The target is a TusA-related sulfurtransferase from Anaerobranca: MKEHFFNCGTETSLDLKRLRKQLKEMEVNDRIVIRLEGADAQQSEGIVEELERQGFDFQPHGGHEREYYYTAIKTR

The binder we start from is a nanobody of 125 residues: QVQLQESGGGLVQPGGSLRLSCAASGFTSRLASYGWFRQAPGKEREFVAASDKSGGSTNYADSVKGRFTISTDNAKNTVYLQMNSLNSGDTAVYYCAAGLFGLGAFGPPKLVAYWGQGTQVTVSS

A model of the two together, with the target as the first chain:
Amino acid sequence: MKEHFFNCGTETSLDLKRLRKQLKEMEVNDRIVIRLEGADAQQSEGIVEELERQGFDFQPHGGHEREYYYTAIKTR
Amino acid sequence: QVQLQESGGGLVQPGGSLRLSCAASGFTSRLASYGWFRQAPGKEREFVAASDKSGGSTNYADSVKGRFTISTDNAKNTVYLQMNSLNSGDTAVYYCAAGLFGLGAFGPPKLVAYWGQGTQVTVSS
């Protein structure tokens, strides 16, 4: 299994396109951490939709120091 | 793709109580937190209460502490707001909210992922 890192900045549409491509190239049991620098509801919903669509189990993390991220594993 | 439906609003006398409910449907497994906001006429929507999905952590606006209680029933995908000792300052449309992150995501309203349509609470003598 491989571990991946992705950082979503302030360019939501471009970042989601890049995320979609990276998730598509991942293999089953690969893991990813997705950080949100400028987190907002639209960006986070876009990330979750891609994770769900592409067969990932995921957990949200964050809130204390404004560090928001997802950890996810590809299950299919 | 998450829908939130509030109920339980109405007219109540000062000092009275109401219990609001909000049922979540759709892709609810993505949800990590619930909250309540309110908006009085001519004012900005303001935070009232939030809970993580487990109900273990909660946060309240200072104006409602000790009077309002948020709770959850995950088997029913439902969040509640028990409102006691109501006064005229509590008159507002109350909105159910849900987030994709834990409790801290409700600080700024822009981290709310889903909103309900609102339910009116009116406190009048």
């Amino acid at each position: 299994m491989k571990e991946h890192f992705f950082n979503c900045g302030t360019e939501t549409s471009l970042d989601l396109k890049r995320l979609r491509k990276q998730l598509k190239e991942m293999e089953v049991n690969d893991r990813i951490v997705i950080r949100l620098e400028g987190a907002d509801a639209q960006q986070s919903e876009g990330i979750v939709e891609e994770l769900e669509r592409q067969g990932f189990d995921f957990q949200p993390h964050g809130g204390h120091e404004r560090e928001y991220y997802y950890t996810a594993i590809k299950t299919r | 793709q998450v829908q939130l439906q509030e109920s339980g609003g109405g007219l109540v006398q000062p000092g009275g109580s109401l219990r609001l409910s909000c049922a979540a449907s759709g892709f609810t497994s993505r949800l990590a937190s619930y909250g309540w906001f309110r908006q009085a006429p001519g004012k900005e929507r303001e935070f009232v209460a939030a809970s993580d999905k487990s109900g273990g952590s909660t946060n309240y606006a200072d104006s409602v502490k000790g009077r309002f209680t948020i709770s959850t029933d995950n088997a029913k995908n439902t969040v509640y707001l028990q409102m006691n000792s109501l006064n005229s300052g509590d008159t507002a449309v109350y909105y159910c909210a849900a987030g994709l992150f834990g409790l801290g995501a409700f600080g700024p309203p822009k981290l709310v992922a889903y909103w309900g349509q609102g339910t009116q609470v009116t406190v009048s003598s």

The site on the target has a helical side, running from Ala41 through Ser44, Glu45, Val48 and Glu49 to Glu52. Beside it lie strands carrying Leu36, Pro60, His61 and Tyr68 to Tyr70, and loops carrying Ala39, Asp40, Gly62 and Gly63. The nanobody meets this surface mostly with its CDR3 loop, with help from CDR1. Both chains are numbered sequentially, with no antibody numbering scheme.

Every structure and every change in binding here is a computed prediction, and none is a measurement. Each round makes one or two swaps in the best design so far, which we call the template. The swapped residues are always the binder's, and the residues they touch are the target's.

We begin in CDR3 with arginine in place of Lys110, whose backbone forms a hydrogen bond with the backbone of the target's Ala41. Predicted binding is about the same, so the template keeps lysine. Arginine makes the same bond, and a contact between backbones probably cares little which of these side chains is attached.

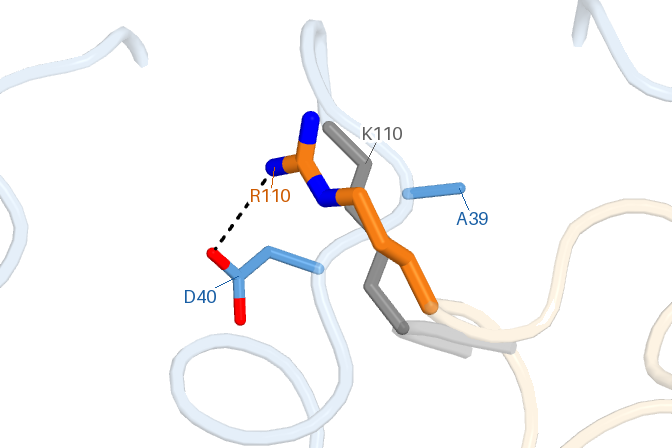
Arginine (orange) in place of Lys110 (gray), with the target's Ala39 and Asp40 in blue. The close-ups each come from a single predicted structure, whose polar contacts are dashed; only those that persist from model to model count as bonds in the text.

Round two puts glycine in place of Ala32 and histidine in place of Phe101. Ala32, in CDR1, only grazes Pro60, while Phe101, in CDR3, sits among Leu36, Ser44, Pro60, His61, Tyr68 and Tyr70. The pair is a poorer predicted binder and is dropped. It cannot be placed reliably on the target, so we have no new contacts to read. Polar histidine may suit that largely nonpolar patch less well, though glycine could also loosen CDR1.

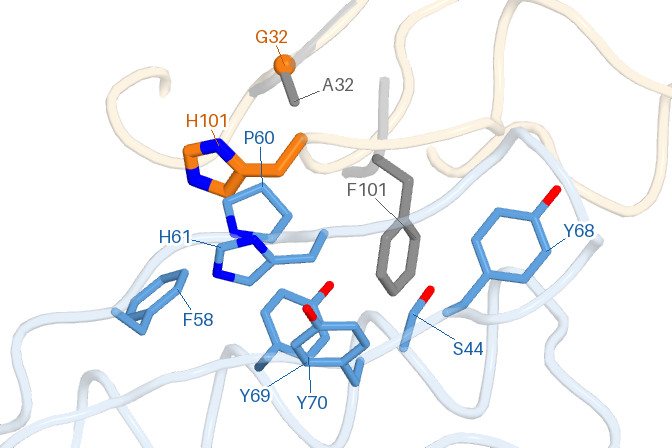
Histidine at 101 and glycine at 32, overlaid on the template's pose near the target's Ser44, Pro60, His61, Tyr68 and Tyr70.

Next come threonine in place of Leu100 and tyrosine in place of Gly104, both in CDR3. The leucine rests against Ser44 and Glu45 on the helix, and the glycine just reaches Tyr68. The result is a predicted loss, and the template stands. No dependable binding geometry emerges. Threonine may cover less of the helix, or tyrosine may crowd the loop, and this round cannot separate the two.

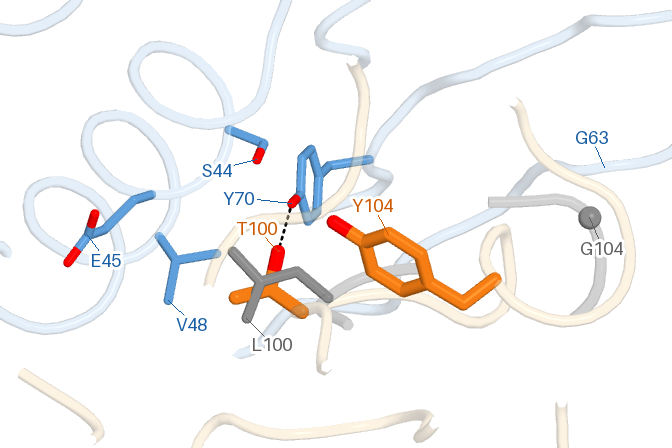
Threonine at 100 and tyrosine at 104, with the target's Ser44, Glu45, Val48, Gly63 and Tyr70.

Round four tries isoleucine in place of Ala32, at the edge of Pro60, and glutamate in place of Tyr114, a CDR3 residue that lies against Glu45 and hydrogen-bonds to it. This variant is predicted to bind more weakly, and neither swap stays. Its placement is uncertain. Repulsion between the new glutamate and the target's Glu45 is plausible, but the bulkier residue at 32 may contribute.

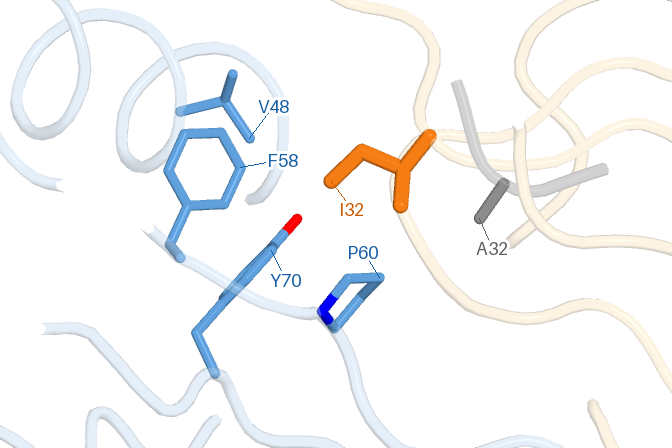
Isoleucine in place of Ala32, with the target's Val48, Phe58, Pro60 and Tyr70.

Now we put leucine in place of Phe101 and proline in place of Gly102. The phenylalanine spans the patch from Ser44 across the strands, while the glycine has no lasting contact. This is a better predicted binder, and it becomes the template. Leu101 keeps Ser44, Tyr68 and Tyr70, and Pro102 takes over Pro60 and His61 and adds Gly62. Elsewhere, the binder's Ala32 settles against Pro60, and the backbone of its Leu100 gains a hydrogen bond to Tyr70. Two nonpolar residues seem to share the surface well, and proline may stiffen the loop, but the credit belongs to the pair.

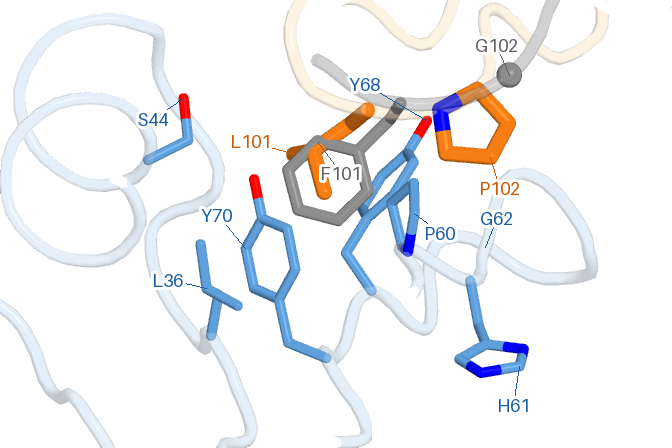
Leucine at 101 and proline at 102, with the target's Leu36, Ser44, Pro60, His61, Gly62, Tyr68 and Tyr70.

Round six has arginine in place of Leu100, which touches Ser44 and Glu45 and now has that backbone bond to Tyr70. The predicted loss is large, so leucine stays. No convincing complex forms in the model. Although the target's Glu45 offers an opposite charge, this position probably needs a snug nonpolar fit that a long, charged side chain cannot give.

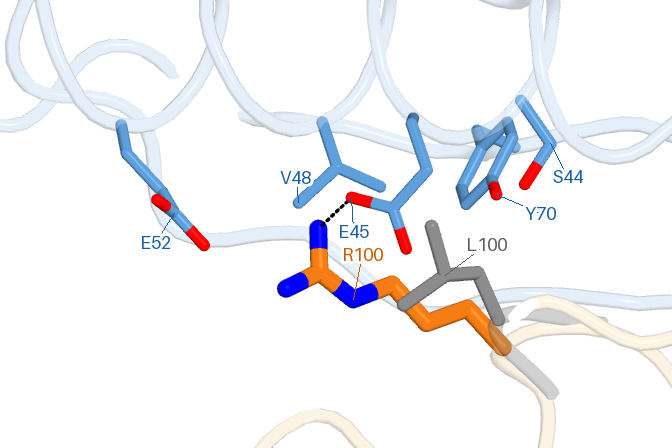
Arginine in place of Leu100, with the target's Ser44, Glu45, Val48, Glu52 and Tyr70.

Further along CDR3, we try valine in place of Ala113, which only brushes Ala41. The variant is predicted to bind more tightly, and valine joins the template. It presses against both Ala41 and Glu45, so its extra methyl groups likely fill a gap beside the helix. The gain comes even though the target's Glu45 loses its salt bridge to the binder's Arg30 and its hydrogen bond to the binder's Tyr114.

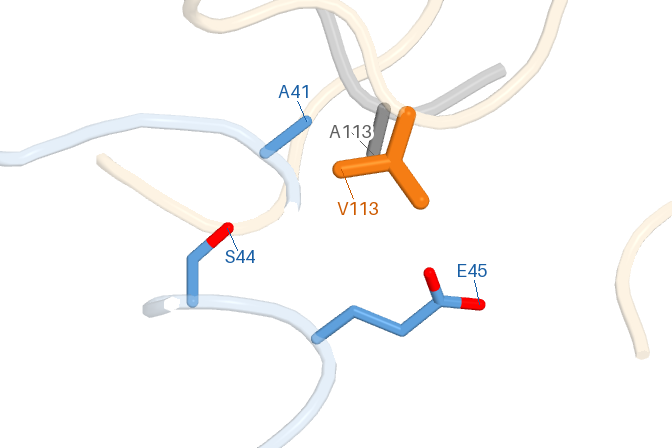
Valine in place of Ala113, with the target's Ala41, Ser44 and Glu45.

Round eight combines lysine in place of Arg30 with tyrosine in place of Leu111. Arg30, in CDR1, lies on Val48 and forms a salt bridge with Glu52, while Leu111, in CDR3, covers Ala39 and Asp40. Together they make a poorer predicted binder, and we keep neither. Lysine preserves the arginine's contacts, whereas tyrosine holds Ala39 but loses Asp40. That points toward a poor fit for the ring, without clearing the lysine.

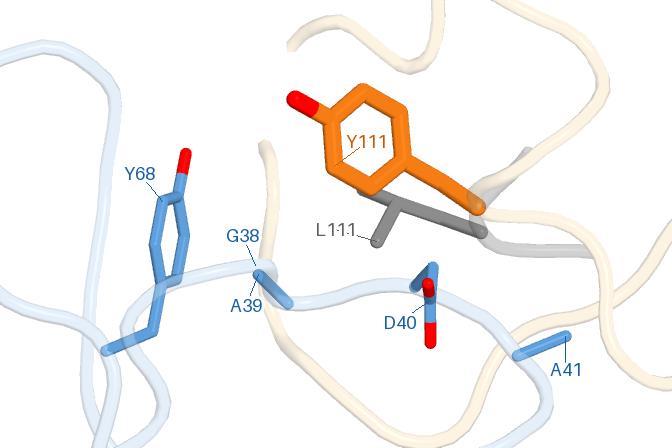
Tyrosine in place of Leu111, with the target's Gly38 to Ala41 and Tyr68.

Then we take leucine in place of Arg30, the partner of Val48 and Glu52, and arginine in place of Gly104, which skims Gly63, His64 and Tyr68. Predicted binding is far weaker, and the template is unchanged. The variant has no trustworthy position on the target. Leucine cannot form the salt bridge, and arginine may not fit where glycine was, so either could be responsible.

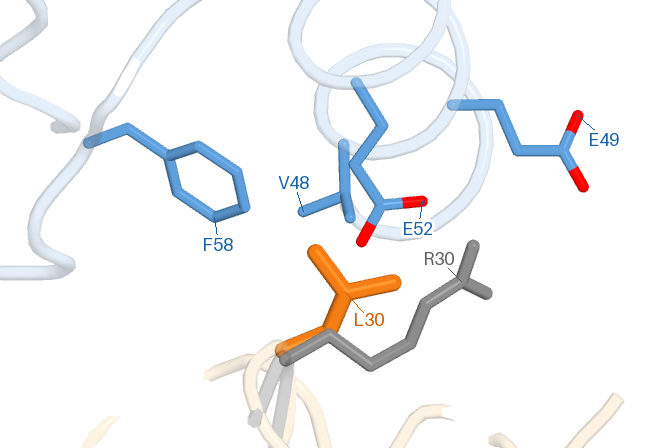
Leucine in place of Arg30, overlaid on the template's pose near the target's Val48, Glu49, Glu52 and Phe58.

Round ten puts alanine in place of Leu103, a CDR3 residue in faint contact with Gly63. The prediction is essentially level, and the template retains leucine. Alanine makes no consistent contact, which suggests that the leucine side chain adds little to the interface.

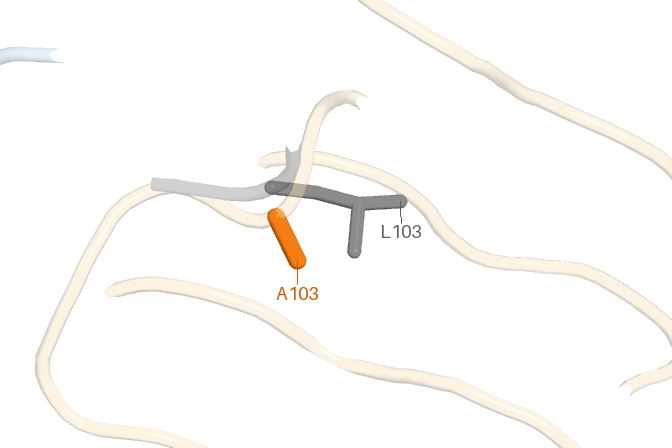
Alanine in place of Leu103, with no target residue near enough to draw.

We return to the strand patch with tyrosine in place of Leu101, which in this template touches Ala39, Ser44, Tyr68 and Tyr70. This is a much poorer predicted binder, and it is set aside. There is no reliable complex to inspect. Phenylalanine occupies this spot in the starting design, so a ring can fit. Perhaps the hydroxyl is hard to bury, or the binder's Pro102 now takes the room a ring needs.

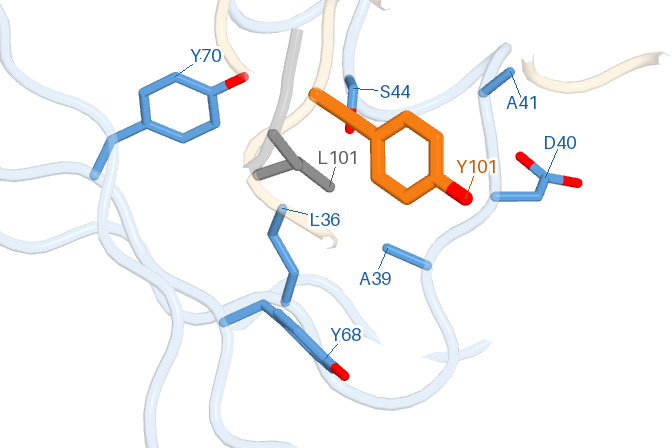
Tyrosine in place of Leu101, with the target's Leu36, Ala39, Ser44, Tyr68 and Tyr70.

Round twelve brings leucine in place of Ala32, now seated on Pro60, and asparagine in place of Leu103, still at the fringe of Gly63. We see a large predicted loss, and both swaps are discarded. The model cannot settle how this variant binds. Since position 103 tolerates alanine, crowding at 32 is the likelier cause, although asparagine is not tested alone.

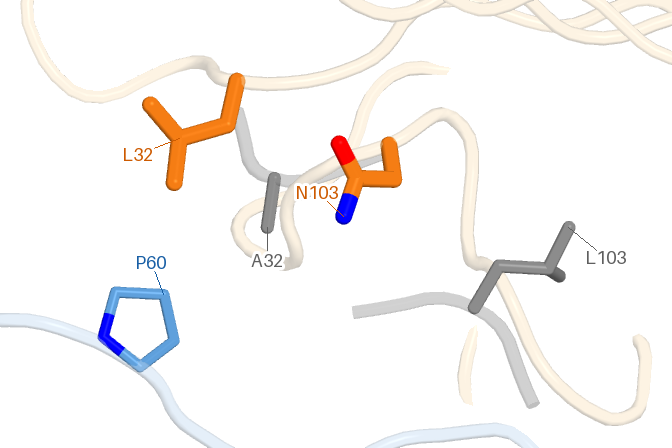
Leucine at 32 and asparagine at 103, with the target's Pro60.

Next is phenylalanine in place of Leu111, over Ala39 and Asp40. It is predicted to bind more weakly, so leucine remains. The ring keeps Ala39 and reaches Tyr68, but gives up Asp40, just as tyrosine does. A branched aliphatic side chain appears to match this target loop better than a flat ring.

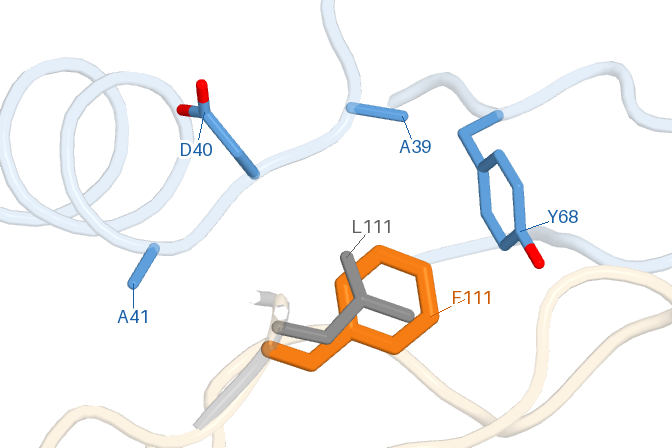
Phenylalanine in place of Leu111, with the target's Ala39, Asp40, Ala41 and Tyr68.

Round fourteen has serine in place of Ala105 and glycine in place of Val112, both in CDR3. The alanine has no regular partner, and the valine hardly reaches Ala41. The predicted loss is large, and the template keeps both residues. The variant finds no clear binding position, and such slight original contacts do not explain why. One or both residues may support the loop's shape.

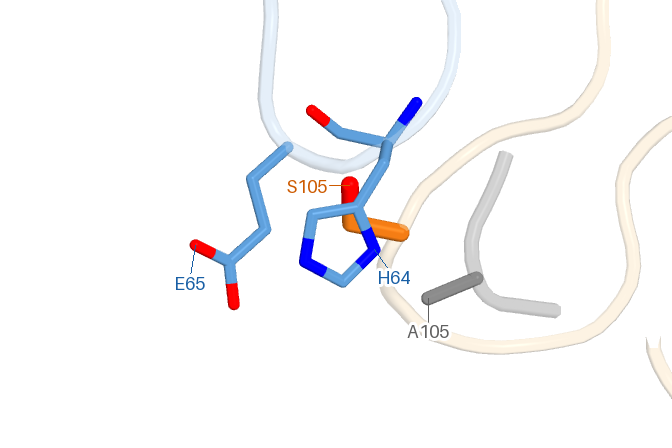
Serine in place of Ala105, overlaid on the template's pose near the target's His64 and Glu65.

Now consider arginine in place of Tyr114, which by this point only grazes Glu45. The variant is predicted to bind far more weakly and is not kept. Its contacts cannot be assigned with confidence. Both charges have now appeared here in losing designs, so the tyrosine may matter more for supporting CDR3 than for any pairing with the target's Glu45.

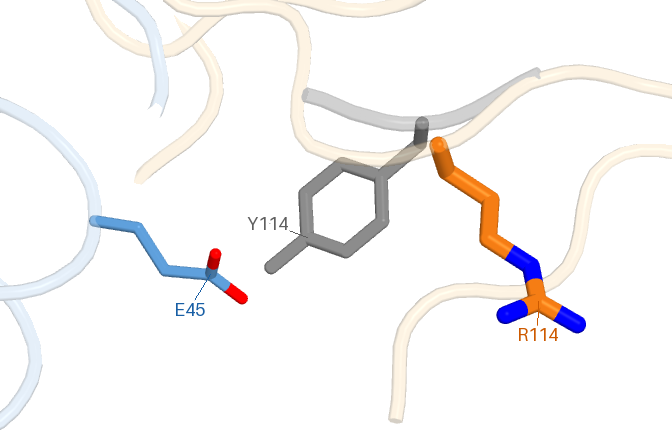
Arginine in place of Tyr114, overlaid on the template's pose near the target's Glu45.

Round sixteen puts arginine in place of Phe27, a CDR1 residue with no stable contact, and phenylalanine in place of Leu103, which brushes Gly63. This brings a predicted gain, and both enter the template. Arg27 forms salt bridges with Glu49 and Glu52, while Phe103 only skims Tyr68. The binder's Arg30 also gains a bridge to Glu49, and its Leu111 rests on Tyr68 again. Added positive charge facing the acidic helix is the likeliest reason, though neither swap is tested alone.

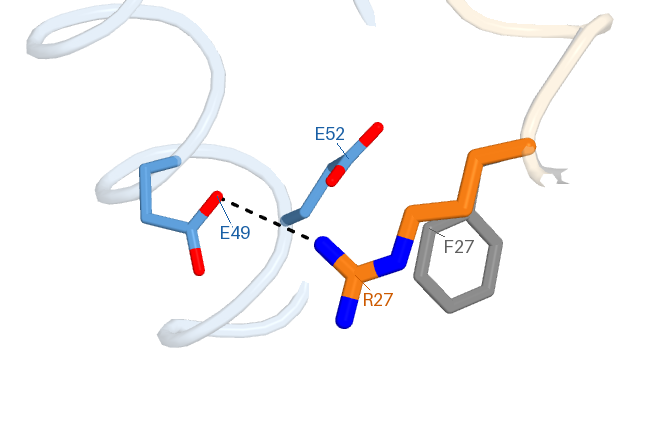
Arginine in place of Phe27, with the target's Glu49 and Glu52.

Round seventeen tries asparagine in place of Leu101, which lies against Ser44, Tyr68 and Tyr70. It is a poorer predicted binder, and leucine stays. Asparagine still touches both tyrosines and hydrogen-bonds to Tyr70 and the backbone of His61, but loses Ser44. The binder also gains hydrogen bonds from its Phe103 backbone to Tyr68 and from its Lys110 to the backbone of Gly38. These new bonds probably fail to repay the cost of stripping water from an amide and losing leucine's nonpolar packing.

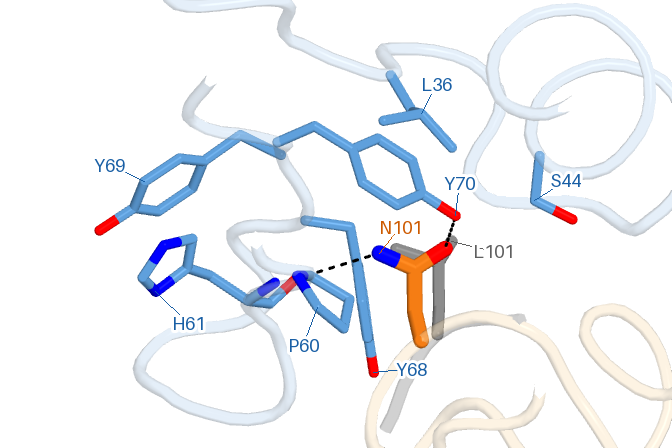
Asparagine in place of Leu101, with the target's Ser44, Pro60, His61, Tyr68 and Tyr70.

The best design overall is therefore the template from round sixteen: QVQLQESGGGLVQPGGSLRLSCAASGRTSRLASYGWFRQAPGKEREFVAASDKSGGSTNYADSVKGRFTISTDNAKNTVYLQMNSLNSGDTAVYYCAAGLLPFGAFGPPKLVVYWGQGTQVTVSS

It differs from the start by Arg27, Leu101, Pro102, Phe103 and Val113. It is a far better predicted binder than the starting nanobody, with moderate confidence in its modelled interface.

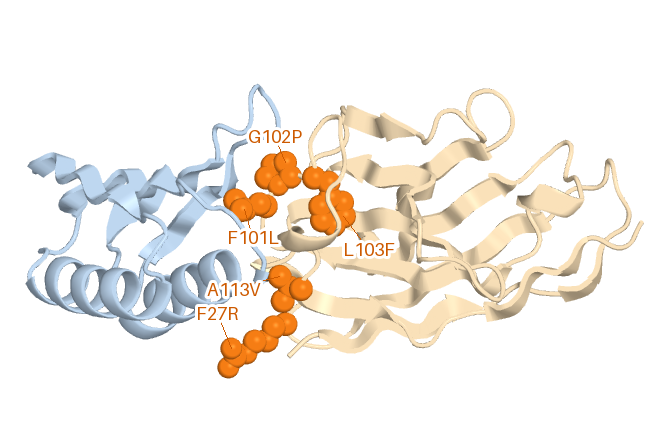
The whole final complex, with the target pale blue, the binder pale orange and the side chains changed from the start as orange spheres.

So what does this target want from a binder? At the centre, the predictions favor medium-sized nonpolar side chains in CDR3: Leu100 against the target's helix, Leu101 against its Ser44, Tyr68 and Tyr70, and Pro102 over its Pro60 to Gly62. They favor aliphatic packing further along too, with Leu111 on the target's Ala39, Asp40 and Tyr68, and Val113 on its Ala41 and Glu45. In CDR1 they favor arginines at 27 and 30, facing the target's Glu49 and Glu52. Binder position 110 works through its backbone and accepts lysine or arginine, and position 103 appears to allow some variety.

The predictions argue against arginine at binder positions 100 and 114, tyrosine or asparagine at 101, and aromatic rings at 111. They also lean toward leaving the binder's Ala32, Gly104, Ala105 and Val112 alone, though that evidence comes only from paired swaps. Above all, they favor keeping the centre of the interface nonpolar and closely fitted, with added positive charge facing the acidic end of the helix.